# Fitting a nanobody to an acyl carrier protein

The target is an acyl carrier protein from Candidatus Binatus sp., one of a family of small proteins that carry growing acyl chains between enzymes. The site is a mostly helical surface where hydrophobic side chains lie beside glutamates and other polar groups.

Target sequence: MPTTSIENIIREFLLQLPSARKVRNLKPGDSLFHRGLLDSQAVIHTVAFCEETFGIEIRDEEVVPENFESVRALSRLIKRAQAR

The binder is a 113-residue nanobody (VHH) that starts as: EVQLVESGGGVVQPGGSLRLSCVASRITFSLAFMAWYRQTPGNQRDWLATISSGSSTVYADSVKGRFTVSRDNAKNTVYLQMNSLRPEDTALYYCRDAWSGYWGQGTLVTVSS

Numbering runs sequentially along each chain and follows no antibody scheme. All structures and binding outcomes here are computed, with nothing measured at the bench. Each candidate is made from the best design so far, called the parent, and compared with it.

All three binding loops of the starting nanobody meet the target. In CDR1, F33 rests against target I9, E12, F13 and F49. CDR2 hydrogen-bonds to target S5, E12, Q16 and T53. In CDR3, R96 forms a salt bridge with target E52, and W99 lies against target F13 and F49. From the framework, Y37 and W47 hydrogen-bond to the backbone of target E52 and T53, respectively.

## The surface around target I9

Against the parent, F33->I likely loses on binding. The model cannot place this candidate reliably, so there are no new contacts to read. A plausible inference is that a short, branched side chain cannot cover target I9, E12, F13 and F49 as the flat ring does.

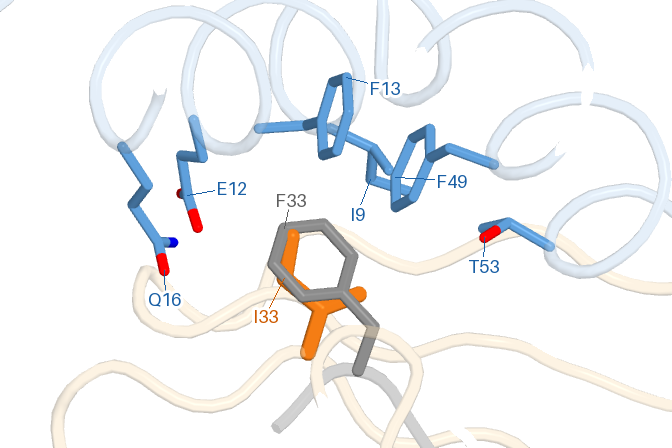
F33->I is shown with target I9, E12, F13 and F49, with the old side chain in gray, the new one in orange and target residues in blue. Each close-up shows one of several predicted models, with close polar atoms joined by dashes; the discussion ignores those that don't recur across predictions.

Given V58->S, the candidate is expected to fall short of the parent in binding. This CDR2 valine sits against target I9 and F54, whereas the serine version has no dependable pose. A small hydroxyl-bearing side chain is probably a poor partner for two hydrophobic neighbors.

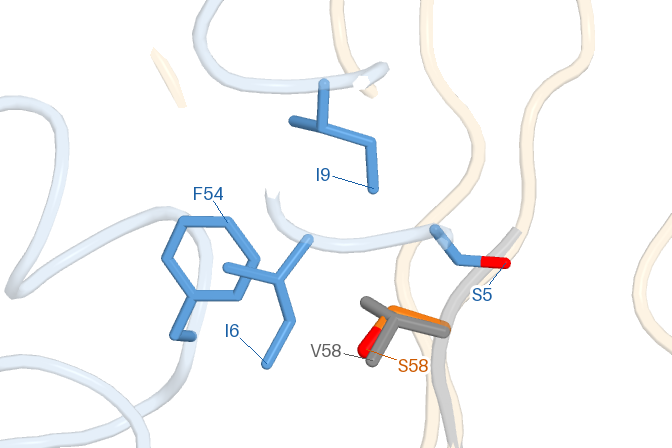
V58->S is laid onto the parent's pose beside target S5, I6, I9 and F54.

The pair F33->I + S52->H is flagged for a predicted loss of affinity. In the parent, S52 of CDR2 touches target I9 and hydrogen-bonds to target E12. The candidate's placement is uncertain, and since isoleucine at 33 is already unfavorable alone, the histidine's effect cannot be separated.

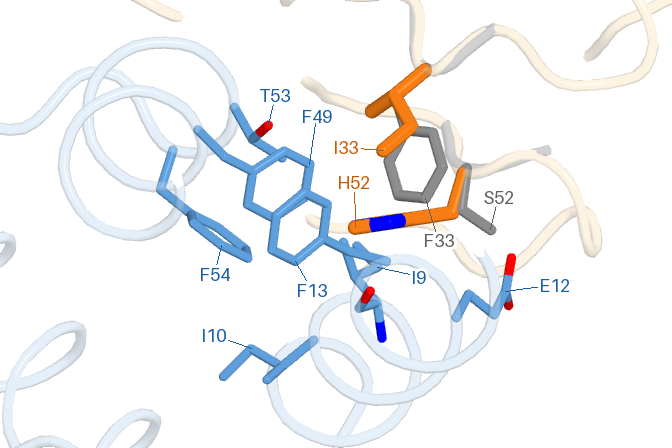
F33->I + S52->H is overlaid on the parent's pose near target I9, E12, F13 and F49.

## CDR3 and target F13, Q16 and F49

For W99->R, the computed verdict is a large benefit. The tryptophan's packing against target F13 and F49 gives way to a hydrogen bond from arginine to target Q16. That bond may help, or removing a bulky ring may let CDR3 settle better; the contacts do not distinguish these explanations. This candidate becomes the parent.

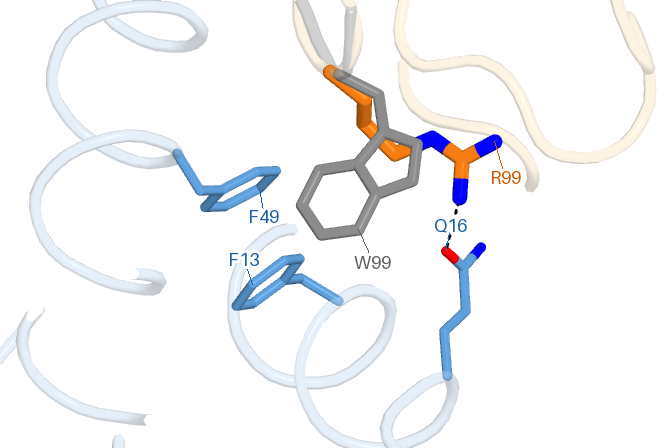
W99->R appears with target F13, Q16 and F49.

## CDR1 and CDR2 along the target helices

When F33->M is introduced, the complex is predicted to be much weaker. The ring's contacts with target I9, E12, F13 and F49 have no trustworthy counterpart in the new model. Methionine is hydrophobic but flexible, which suggests that this patch needs a particular shape as well as a nonpolar surface.

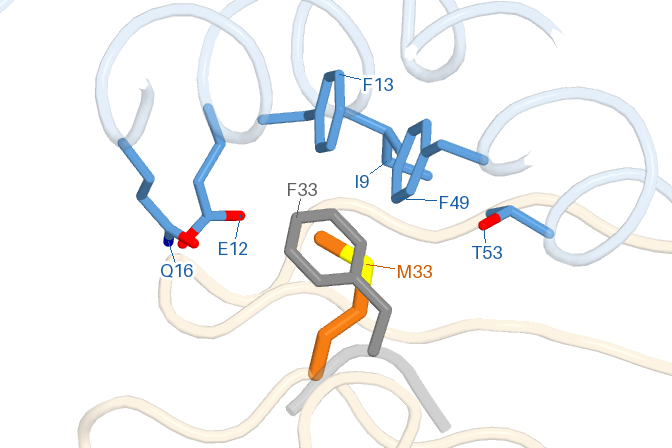
F33->M is drawn among target I9, E12, F13 and F49.

With G54->V, the modelled interface is likely far worse than the parent's. This CDR2 glycine hydrogen-bonds through its backbone to target E12, and the valine candidate finds no convincing position. Glycine permits backbone angles and close approaches that valine resists, and either could matter here.

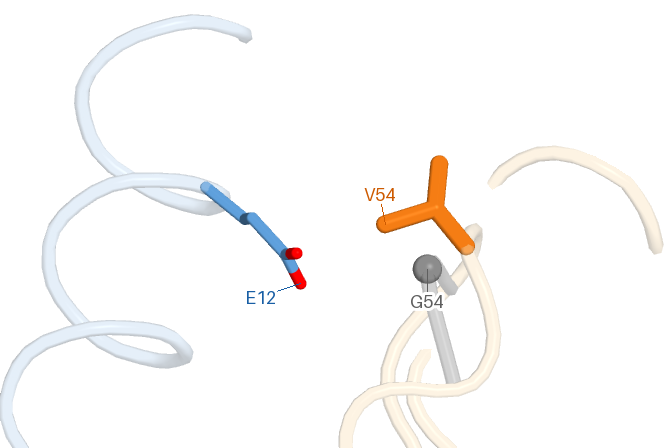
G54->V is shown next to target E12.

Set against the parent, F33->L likely loses heavily on binding. How the leucine version meets the target is unresolved. Like isoleucine and methionine, leucine lacks the broad aromatic face that phenylalanine offers to the patch around target F13 and F49, a possible common cause.

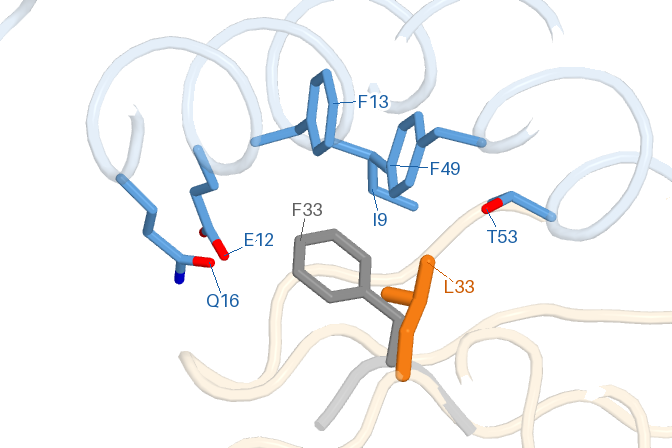
F33->L appears beside target I9, E12, F13 and F49.

Given T50->E + S56->F, binding is expected to fall far below the parent's. In the parent's CDR2, T50 lies against target T53 and hydrogen-bonds to its backbone, while S56 touches target I9 and hydrogen-bonds to target E12. No reliable arrangement emerges for the candidate. A partly buried charge at 50 or an oversized ring at 56 could be responsible.

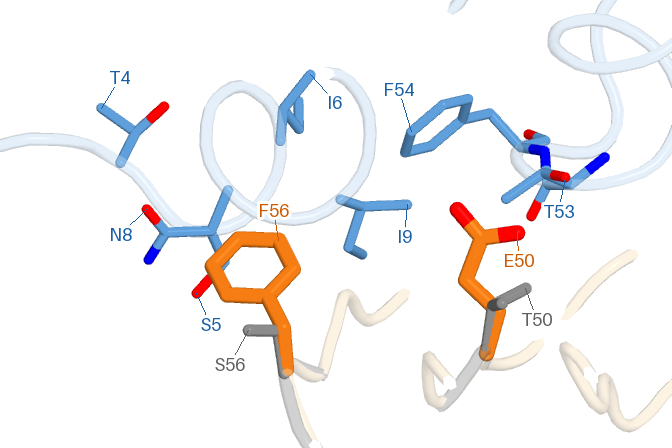
T50->E + S56->F is laid onto the parent's pose near target S5, N8, I9, T53 and F54.

S52->T is flagged for a large predicted drop in affinity. Threonine keeps the hydroxyl that serine offers to target E12, yet the model no longer settles on a pose. The added methyl group may crowd target I9 or turn the hydroxyl away, so even a conservative substitution can be costly.

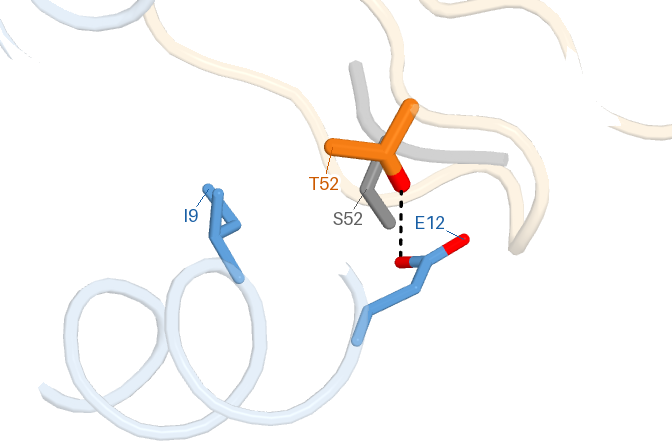
S52->T is shown with target I9 and E12.

## The surface spanning target E52 and Q16

For A35->L + R99->G, the predicted verdict is beneficial. In CDR1, A35 has no steady contact, while leucine reaches target E52. Position 99 trades its side-chain hydrogen bond to target Q16 for a backbone bond to target E52, perhaps because glycine lets the loop approach more closely.

The effects spread to other binder residues. W47 gains packing against target T53, Y37 loses its bond to the target E52 backbone, and S52 and A98 stop packing against target I9 and E52, respectively. This comparison cannot divide the credit between the substitutions, and both pass into the new parent.

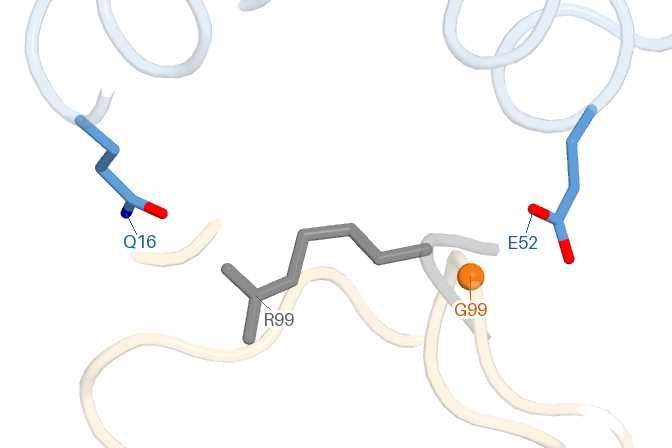
R99->G is drawn with target Q16 and E52.

When F33->H + G54->V is introduced, the modelled complex is much weaker. Its geometry is too uncertain to show what becomes of the packing at 33 or the backbone bond from 54 to target E12. Histidine is smaller and more polar than phenylalanine, but valine at 54 is damaging alone in an earlier parent and might account for the result.

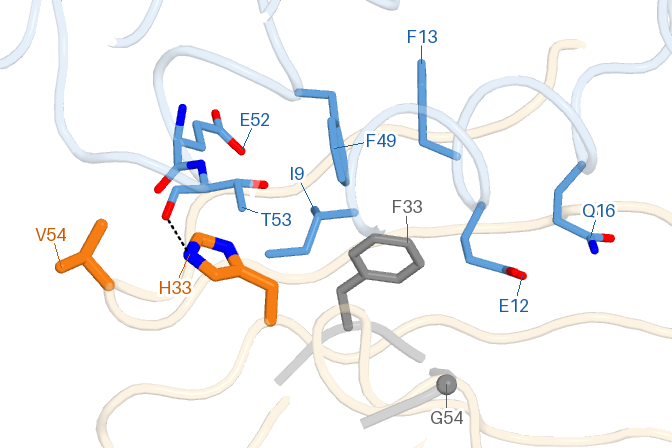
F33->H + G54->V appears among target I9, E12, F13 and F49.

With G99->R, the computed interface is likely worse than the parent's. The backbone bond to target E52 disappears, and arginine now only grazes target Q16. Binder R96 gains packing against target E52, while W47 loses its packing against target T53. This reversal isolates position 99: with L35 present, glycine is preferred to arginine and stays.

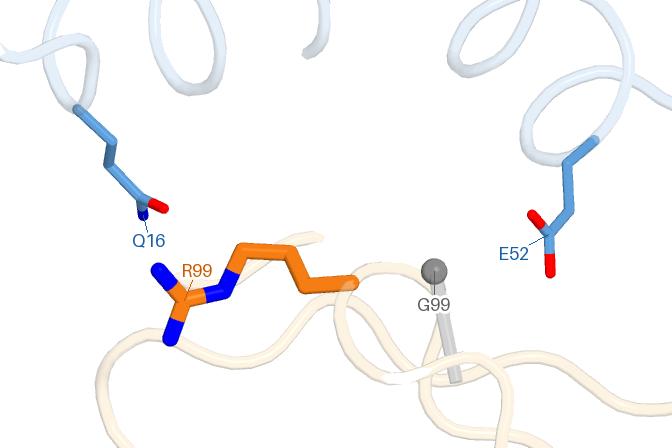
G99->R is shown beside target Q16 and E52.

Against the parent, L31->Q + F33->W likely loses on binding by a wide margin. In the parent's CDR1, L31 hydrogen-bonds through its backbone to target Q16, and F33 covers the hydrophobic patch. The candidate cannot be positioned with confidence. Tryptophan may be too large, or glutamine may alter the loop's shape.

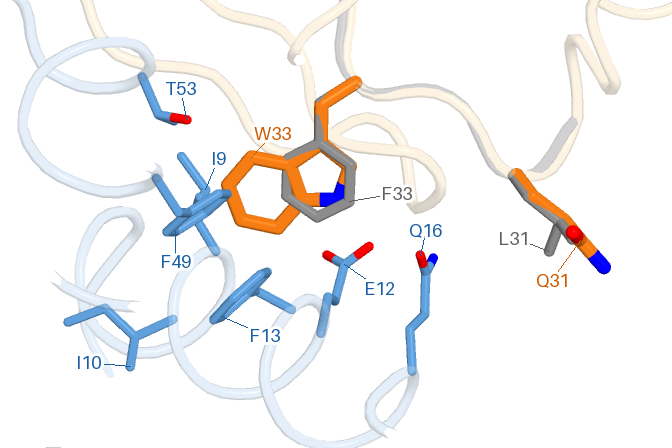
L31->Q + F33->W is overlaid on the parent's pose with target I9, E12, F13, Q16 and F49.

Given T50->S + S53->T, the candidate is expected to bind far less well than the parent. Binder T50 both touches and hydrogen-bonds to target T53, while binder S53 bonds to target E12 and Q16. Both hydroxyls survive the substitutions, but a credible pose does not. Removing a methyl group at 50 may leave a gap, and adding one at 53 may cause crowding.

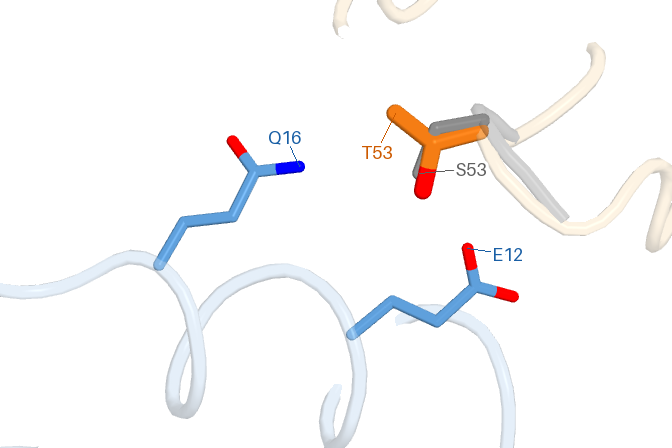
S53->T is laid onto the parent's pose beside target E12 and Q16.

A98->L is flagged for a predicted decline in affinity. This CDR3 alanine only brushes target E52 and T53, whereas leucine settles against target F49 and E52. The added packing looks helpful, so the contacts do not explain the loss.

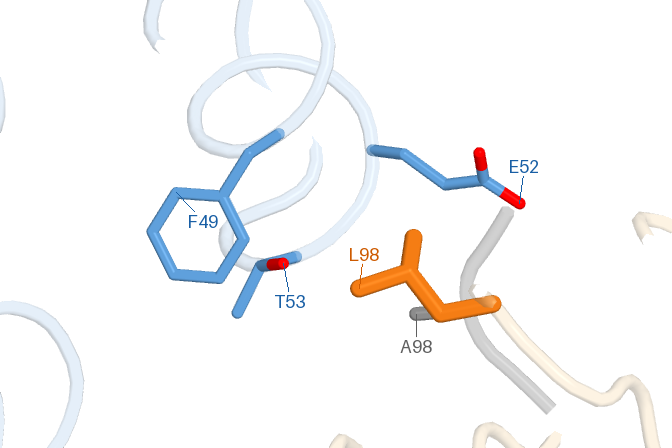
A98->L is drawn with target F49, E52 and T53.

## The CDR2 turn and target E12

For S53->P, the computed verdict is beneficial. Serine's hydrogen bonds to target E12 and Q16 give way to faint contact from proline. Further along CDR2, S56 gains packing against target S5 and a hydrogen bond to target N8. Proline restricts the backbone and may hold the loop in a shape that favors those contacts. The substitution is carried forward.

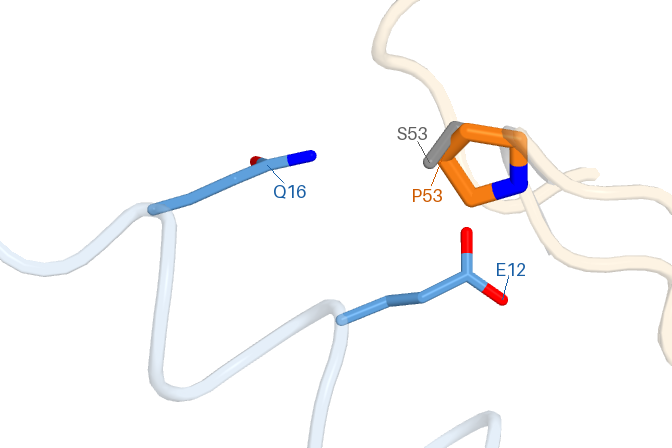
S53->P appears with target E12 and Q16.

When F33->N + G54->L is introduced, the complex is predicted to be weaker. Asparagine at 33 keeps contact with target F49 but gives up target I9, E12 and F13. Leucine at 54 preserves the backbone bond to target E12 and also lies against that residue. Lost coverage at 33 is a plausible cause, although neither substitution is tested alone.

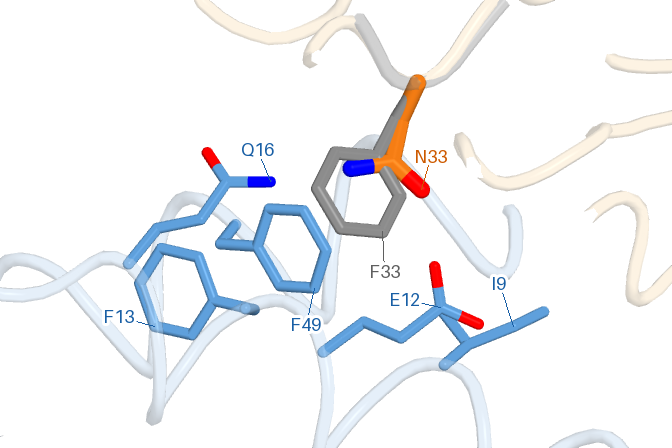
F33->N is shown among target I9, E12, F13, Q16 and F49.

## The whole interface

The best design differs from the start by A35->L + S53->P + W99->G. It is predicted to bind far better than the starting nanobody, and its interface is modelled with confidence.

Final sequence: EVQLVESGGGVVQPGGSLRLSCVASRITFSLAFMLWYRQTPGNQRDWLATISPGSSTVYADSVKGRFTVSRDNAKNTVYLQMNSLRPEDTALYYCRDAGSGYWGQGTLVTVSS

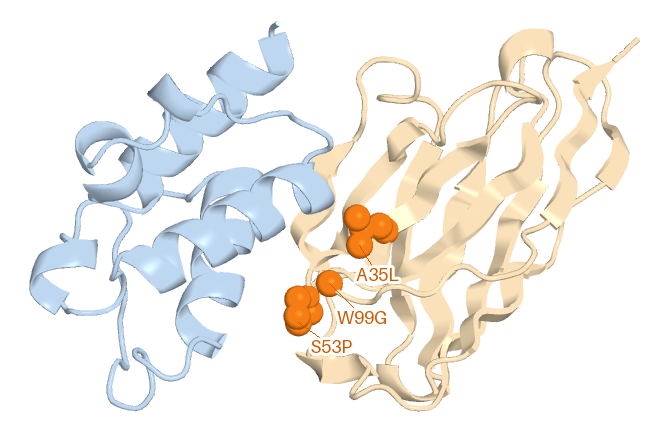
The final complex shows the target in pale blue and the binder in pale orange, with orange spheres marking A35->L, S53->P and W99->G.

The predictions favor a hydrophobic center on the binder, with phenylalanine at 33 over target I9, F13 and F49, and valine at 58 against target I9 and F54. Binder W47 and T50 flank it, combining packing with hydrogen bonds to the target T53 backbone. Around target E52, the favored arrangement is a salt bridge from R96, packing from L35 and a backbone bond from G99, although the leucine's own contribution is not established.

Along the helix bearing target E12, the predictions favor compact CDR2 residues: serine at 52 and 56 for hydrogen bonds, proline at 53 and glycine at 54. The backbones of binder L31 and T57 add bonds to target Q16 and S5, respectively.

The modelled results argue against replacing F33, putting serine at 58, adding branched side chains at 52, 54 or 98, and keeping a bulky residue at 99. Substitutions at 31, 50 and 56 also warrant caution, though they are tested only in pairs. At this site, a loop shape that suits the surface appears to count for more than an extra side-chain contact.